Scientist: The site on GspJ, a Pseudomonas type II secretion protein, mixes greasy side chains with exposed backbone. How does a minibinder cover the first without leaving the second short of hydrogen bonds?

The target is AAKAFLRSSISQALPLDTSAEDDANSGFFEGSAQQLQFVATLPGELGGGIQVHTLGLKGPEGHRSLQVSFAQVQSAANGISLTPWGEPQVLLQNVESLTFSYRGLNPKGKPTGWIAEWPWPNRLPRAVRIDLQVKGTVKWVPEVVALRLDLSGGAGGE

The starting binder is SMVDKLINQNLPILNKLAQAGDKSRELITKFFMYYLERKRKLKRGEPETEENKVFTEETVREFEAIGRKLGIENTPLFKEFIRLIRELARQ

In silico complex, binder last:
């Protein structure tokens, strides 16, 4: 269930910039080693719509879980507004560690290899790697999710 | 920009379409792929060729079917969305 949700949501990441107009850090994909934020549609049985997804570890020390939270993308007079939608959802409990890595093309069109931070928020990576350890289990085989939209030529971001 | 403004104008209809299940989610992904490829090509002055056409008549028909399923096919916002993608499919 958690793996299926991660594959479905991350693979469908959309290049829709939700930042405020004139934001110098505008973009549609924010990837660090510990947090991943992107825009994708939400399945209709979960409420539907175009949503900003934020994935990361949450909870008190020793009792952390992998969670996803959502913000509804809506039109507004000055572009786009984001409204928190629902409560964060727990995907996995008892997570000891979580690391995201990213692979794709840099602005010159050259492969990056796996890097811990995606430095180009106006480009989508080709793939996201998820390394995760659940307390008291054998090591989880890393999950690699390919993104469906290949924007190696740039999504028109400047 | 002008292209970003056009996407914002269509967000209400895109949000509505996204509610129709996996088929419409797939079509929304295609819409963003095609629209952004066209934005990139126009910005760079690249000619459009047959292998890089952004929208097709089949794409238009698929969105029309979803509009009928959602009961919005005759609303002004949906009609304007269809007019836009049909125009892009024909150039």
């Amino acid at each position: 269930a958690a793996k299926a949700f991660l594959r479905s949501s991350i693979s469908q990441a959309l290049p829709l910039d939700t930042s405020a107009e004139d934001d110098a850090n505008s973009g549609f994909f924010e990837g660090s080693a510990q947090q991943l934020q992107f825009v994708a549609t939400l399945p209709g049985e979960l409420g539907g719509g175009i949503q900003v997804h934020t994935l990361g570890l949450k909870g008190p020390e020793g009792h952390r879980s992998l969670q996803v939270s959502f913000a509804q993308v809506q039109s507004a007079a000055n572009g786009i507004s984001l409204t928190p939608w629902g409560e964060p959802q727990v995907l996995l409990q008892n997570v000891e560690s979580l690391t995201f890595s990213y692979r794709g093309l840099n602005p010159k069109g050259k492969p990056t290899g796996w890097i811990a931070e995606w430095p180009w928020p106006n480009r989508l990576p080709r793939a996201v790697r998820i390394d995760l350890q659940v307390k008291g289990t054998v090591k989880w085989v890393p999950e690699v999710v390919a993104l469906r939209l290949d924007l190696s030529g740039g999504a028109g971001g400047e | 920009s002008m292209v970003d403004k056009l996407i914002n104008q269509n967000l209400p209809i895109l949000n509505k379409l996204a509610q129709a299940g996996d088929k419409s989610r797939e079509l929304i992904t295609k819409f963003f792929m095609y629209y952004l490829e066209r934005k990139r090509k126009l910005k760079r002055g690249e000619p459009e060729t047959e292998e890089n056409k952004v929208f097709t008549e089949e794409t238009v028909r698929e969105f029309e079917a979803i509009g009928r399923k959602l009961g919005i096919e005759n609303t002004p916002l949906f009609k304007e969305f269809i007019r836009l993608i049909r125009e892009l499919a024909r150039q």

Colleague: Every structure and binding outcome here is computed, not measured. Each mutant is built on the best design so far and compared with it, and only improvements carry forward.

Scientist: What about the binder edits Pro12Ser, Met33Leu and Arg44Asn? Pro12 rests on target Ser75, Met33 on Leu149, and Arg44 hydrogen-bonds to the Gly153 backbone.

Colleague: Predicted binding holds level. Leu33 still covers target Leu149, a like-for-like hydrophobic swap. Ser12 only grazes the target and Asn44 lets go, suggesting the old contacts contribute little.

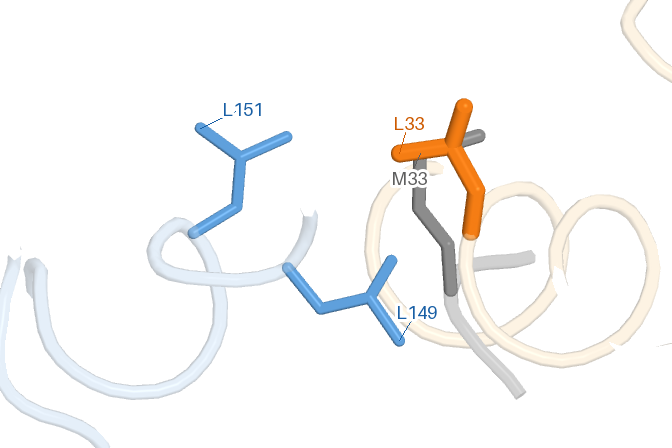
Met33Leu near target Leu149 and Leu151, with the old side chain gray, the new orange and target residues blue. These views use one predicted model apiece and draw its polar contacts as dashes; the discussion ignores those that don't recur across predictions.

Scientist: Leu11Tyr with Arg25His? Leu11 sits against target Val73 and Ile80, while Arg25 hydrogen-bonds to Gln12 and Thr41.

Colleague: This mutant is predicted to bind worse, with no reliable placement. Tyrosine may be too bulky, or histidine too short to reach arginine's partners.

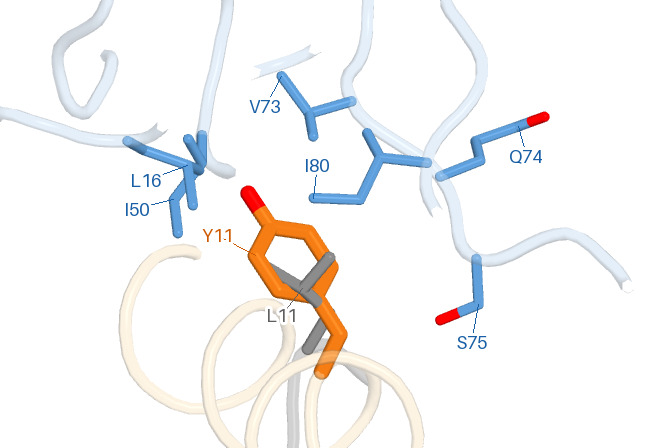
Leu11Tyr near target Val73 and Ile80.

Scientist: Asn8Leu and Ala18Thr? Asn8 touches target Ile80 and makes a backbone hydrogen bond to Ser75. Ala18 lies against Thr41 and Gly49.

Colleague: The pair is predicted to boost binding and is kept. The pose shifts, Leu8 meets target Gly79 and Ile80, and Thr18 adds a hydrogen bond to the Gly49 backbone. Either hydrophobic cover or that bond could help.

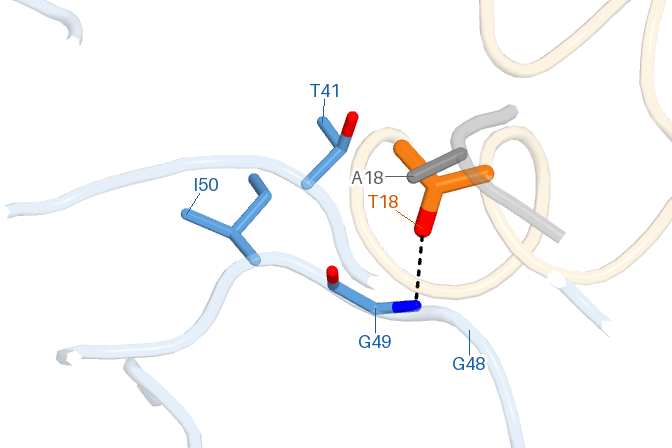
Ala18Thr beside target Thr41 and Gly49.

Scientist: Asn15Ser and Glu37Asp? Asn15 hydrogen-bonds to the backbone of target Ile50 and Val73, and Glu37 brushes Leu151.

Colleague: Expected affinity hardly moves. Ser15 loses those bonds, and binder Leu11 leaves target Val73. Perhaps a small polar residue leaves room for water to satisfy the backbone.

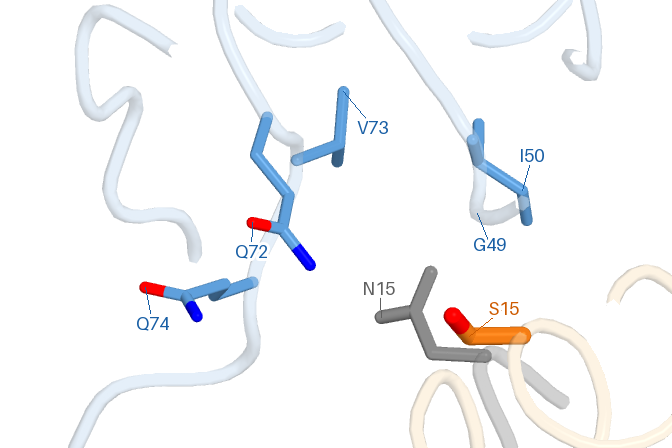
Asn15Ser near target Ile50 and Val73.

Scientist: Met2Phe and Arg40Lys? Met2 touches target Glu21, and Arg40 sits near the similarly charged Arg123.

Colleague: The mutant scores about level. Phe2 finds no lasting partner, and Lys40, still positive, lies against target Gly154. Both positions seem tolerant.

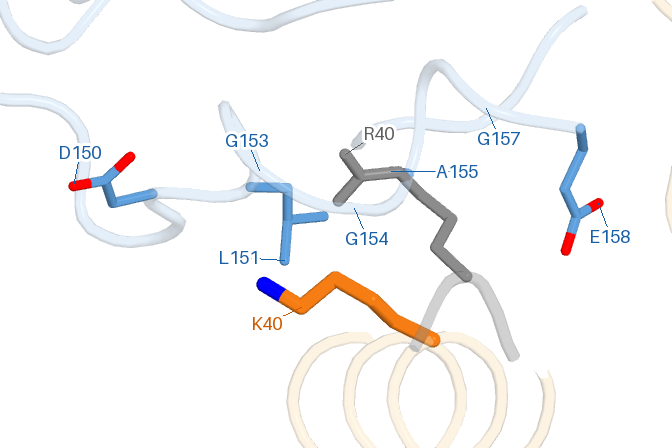
Arg40Lys near target Gly153 and Gly154.

Scientist: Leu11Lys, Arg25Thr and Thr29Glu? Leu11 contacts target Val73 through Ser75, Arg25 bonds to Thr41, and Thr29 skims Gln12 and Leu14.

Colleague: They are expected to reduce affinity sharply, and no dependable pose emerges. Burying charges beside hydrophobic residues could be costly, as could losing arginine's reach.

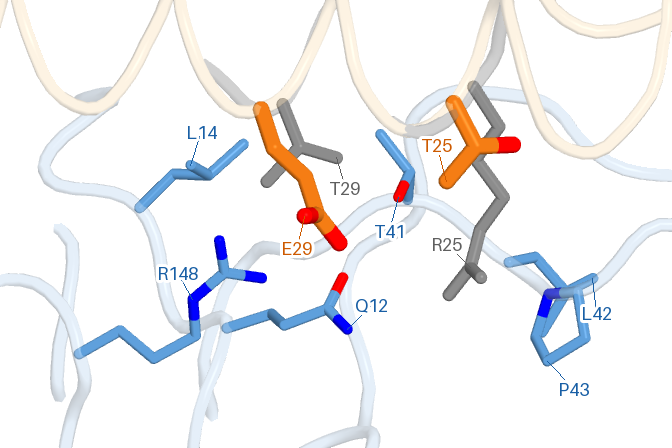
Arg25Thr and Thr29Glu overlaid on the earlier pose, near target Gln12, Leu14 and Thr41.

Scientist: Ser1Asn and Ile7Met? Ser1 glances off the target around Asp17, and Ile7 leans on Leu16.

Colleague: Predicted binding is essentially unchanged. Asn1 has no stable contact, while Met7 still covers target Leu16, which apparently accepts different hydrophobic shapes.

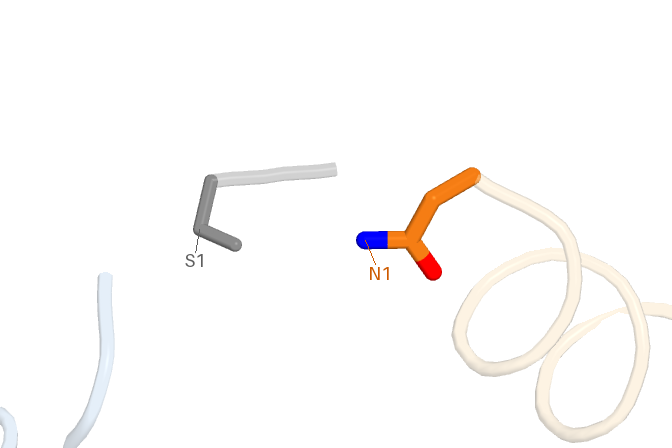
Ser1Asn, with the old binder overlaid on the new pose and no target residue close enough to draw.

Scientist: Thr18Ala and Lys39Gln? Thr18 touches target Thr41 and bonds to the Gly49 backbone. Lys39 has no consistent partner.

Colleague: This mutant is predicted to bind more tightly, so both edits stay. Ala18 still touches target Gly49, and Gln39 remains free. Binder Asp22 gains a hydrogen bond to the target's Gly44 backbone, while binder Glu26 loses its salt bridge to Arg148. Threonine's bond looks dispensable, and alanine may simply suit the helix better.

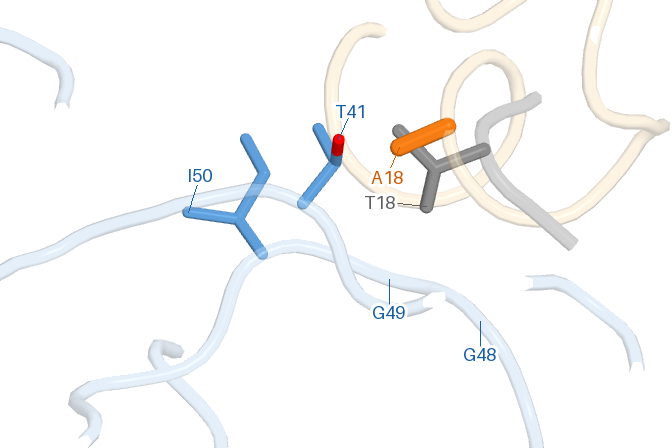
Thr18Ala beside target Thr41 and Gly49.

Scientist: Met2His and Asn15Ile? Met2 lies on target Glu21, and Asn15 bonds to the Ile50 and Val73 backbone.

Colleague: The mutant scores far below the best design so far and lacks a trustworthy pose. Since serine is tolerated at 15, lost bonds alone seem insufficient. Branched, nonpolar isoleucine may crowd the target backbone and exclude water, though His2 could contribute.

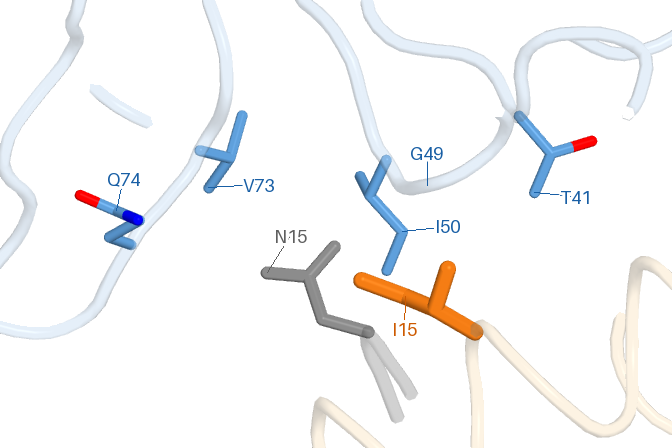
Asn15Ile overlaid on the earlier pose, near target Ile50 and Val73.

Scientist: Ile7Leu, Asn10Ala and Tyr35Arg? Of the three, only Ile7 holds a contact, with target Leu16.

Colleague: Together they are expected to enhance affinity, and they carry forward. Leu7 spans target Leu16 and Ile80, Arg35 grazes Pro15 and Leu16, and Ala10 makes no steady contact. Binder Thr29 gains target Leu14, though binder Arg25 loses some hold on Thr41 and Pro43. Broader hydrophobic packing and helix-friendly residues are plausible causes.

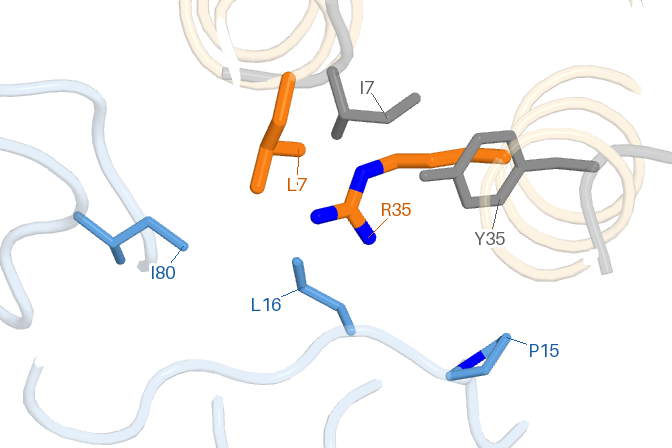
Ile7Leu and Tyr35Arg with target Pro15, Leu16 and Ile80.

Scientist: Pro12Trp, Arg25Lys and Phe32Asn? Pro12 touches target Ser75, Arg25 bonds to Gln12 and Thr41, and Phe32 covers Leu14, Pro15, Leu16 and Ile50.

Colleague: The mutant is predicted to bind far more weakly, and its placement is uncertain. Stripping the ring from that hydrophobic patch is a likely cost, but tryptophan's bulk and lysine's poorer hydrogen bonding may also matter.

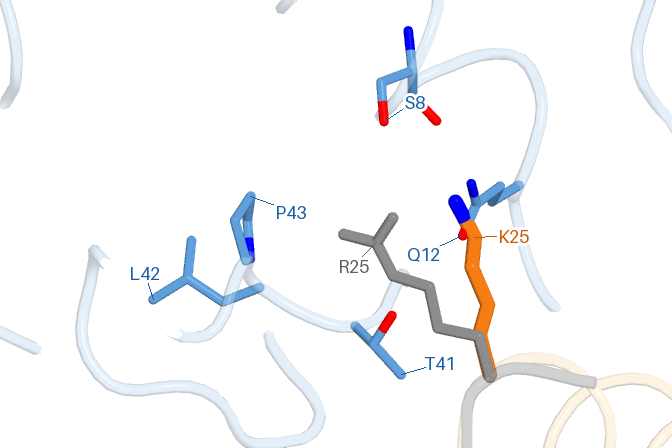
Arg25Lys overlaid on the earlier pose, near target Gln12 and Thr41.

Scientist: Leu8Met and Pro12Glu? Leu8 touches target Gly79 and bonds through its backbone to Ser75, where Pro12 also rests.

Colleague: These are predicted to diminish binding. Met8 reaches target Ser75, Gly79 and Ile80, but Glu12 makes only slight contact. Binder Leu7 loses target Leu16 and Ile80, and binder Arg25 loses its Thr41 bond, so the helices may sit less well.

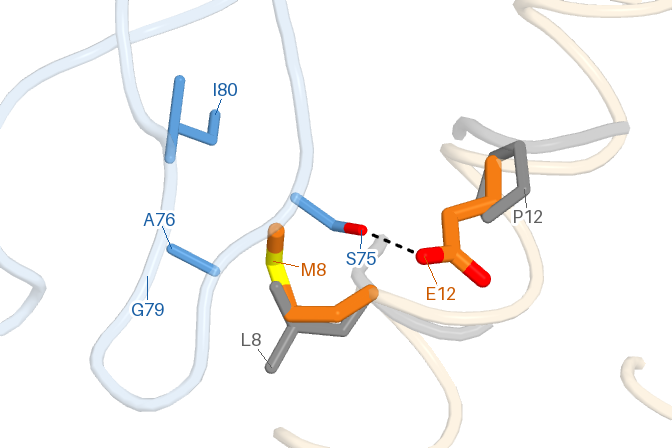
Leu8Met and Pro12Glu near target Ser75, Gly79 and Ile80.

Scientist: Leu11Tyr with Gln19Leu? Leu11 lies on target Val73, and Gln19 skims Gly47 through Gly49 and Gln72.

Colleague: This pair is predicted to bind much worse. Tyr11 reaches target Leu16, Ile50 and Val73, but binder residues 7, 8 and 12 lose contacts with Ile80 or Ser75. The ring may wedge the first helix away. Leu19 only brushes the glycines.

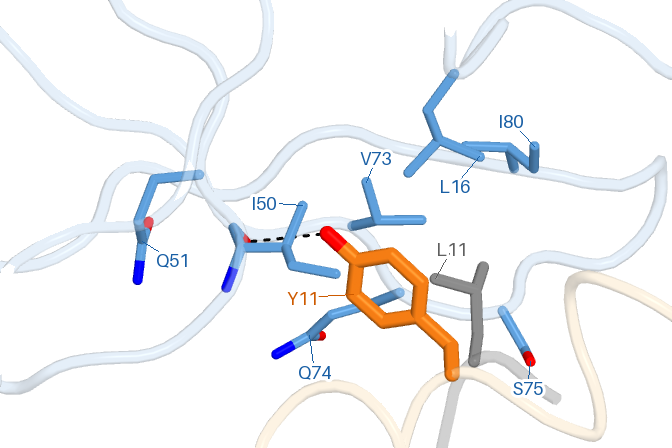
Leu11Tyr among target Leu16, Ile50 and Val73.

Scientist: Gln19Arg and Phe32Arg? Gln19 borders the target's glycine loop, and Phe32 covers the Leu14 to Leu16 patch and Ile50.

Colleague: Expected affinity drops steeply, with no credible pose. A charge is probably a poor substitute for a ring on that greasy surface, although Arg19 may share the blame.

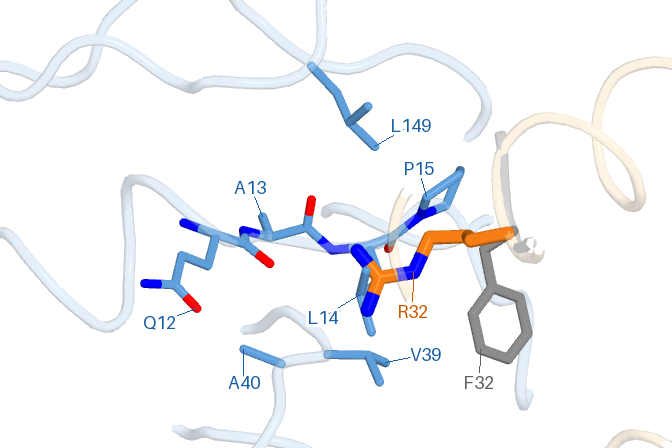
Phe32Arg overlaid on the earlier pose, near target Leu14 and Pro15.

Scientist: Lys5Asn and Gln19Ser? Lys5 has no regular partner, and Gln19 lightly touches that same loop.

Colleague: The mutant scores above the best design so far and replaces it. Asn5 stays unengaged, while Ser19 hydrogen-bonds to the target's Gly49 backbone. A short hydroxyl plausibly suits a loop offering mostly backbone, though neither edit appears alone.

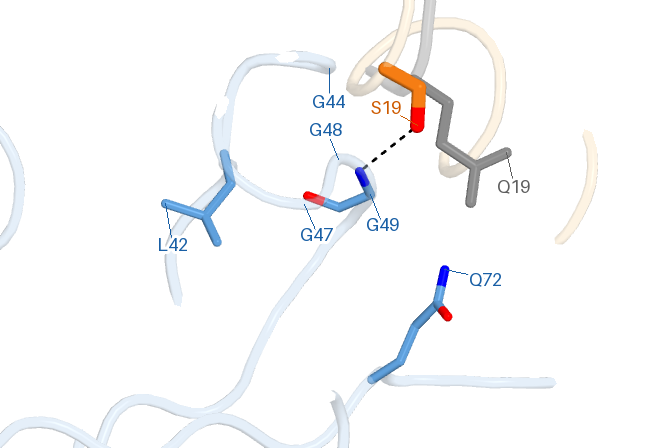
Gln19Ser beside target Gly48 and Gly49.

Scientist: Leu8His, Asp22Thr and Arg35Ile? Leu8 rests on target Gly79, Asp22 grazes Pro43, and Arg35 now bonds to the Asp17 backbone.

Colleague: They are predicted to diminish binding greatly. His8 keeps target Gly79 and gains a backbone bond to Ser75, but Thr22 and Ile35 disengage. Binder Thr29 also loses target Leu14, and binder Arg40 its bond to Asn122. The second helix may be losing its anchors.

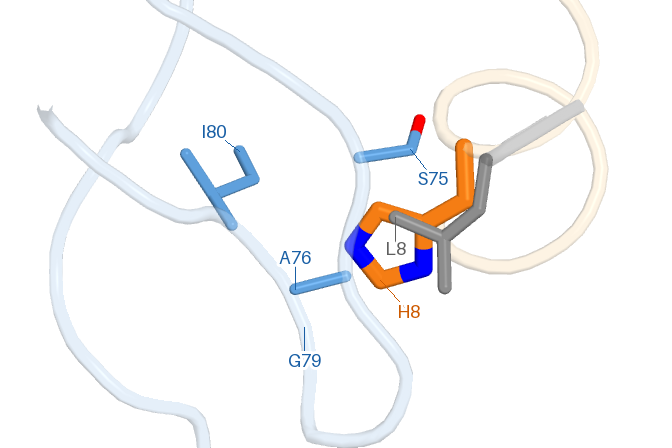
Leu8His near target Ser75 and Gly79.

Scientist: Leu8Phe, Ser19Gln and Phe32Lys? Leu8 touches target Gly79, Ser19 bonds to Gly49, and Phe32 covers Pro15, Leu16 and Ile50.

Colleague: This mutant is predicted to bind much more weakly and has no convincing placement. Glutamine is tolerated at 19 in earlier designs, so suspicion falls on a charge at 32 or a ring at 8.

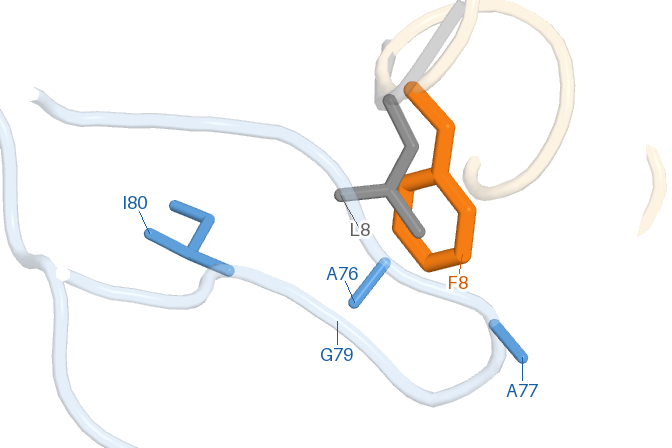
Leu8Phe overlaid on the earlier pose, near target Gly79 and Ile80.

Scientist: Where does that leave the binder?

Colleague: The best overall carries Lys5Asn, Ile7Leu, Asn8Leu, Asn10Ala, Gln19Ser, Tyr35Arg and Lys39Gln. It is predicted to bind far better than the start, with a confidently modeled interface.

Its sequence is SMVDNLLLQALPILNKLASAGDKSRELITKFFMYRLERQRKLKRGEPETEENKVFTEETVREFEAIGRKLGIENTPLFKEFIRLIRELARQ

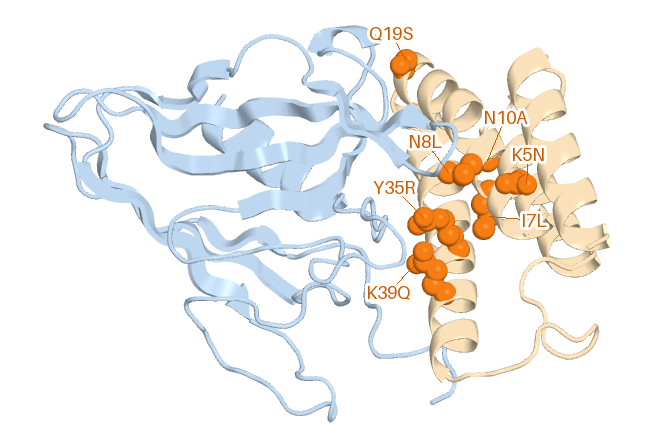
The final complex, target pale blue and binder pale orange, with changed side chains as orange spheres.

Scientist: So what does this target want?

Colleague: The predictions favor leucines at binder positions 7, 8 and 11, around target Val73, Gly79 and Ile80. They favor Phe32 over target Pro15, Leu16 and Ile50, with methionine or leucine at 33 on Leu149. Facing the target's exposed backbone, they favor compact residues: asparagine or serine at 15, alanine at 18 and serine at 19. Binder Arg25 and Arg35 supply long-reaching hydrogen bonds to target Thr41 and Asp17.

They disfavor tyrosine or lysine at 11, isoleucine at 15, replacing Arg25, and polar or charged residues at 32, though each of those warnings comes from mutants carrying several edits.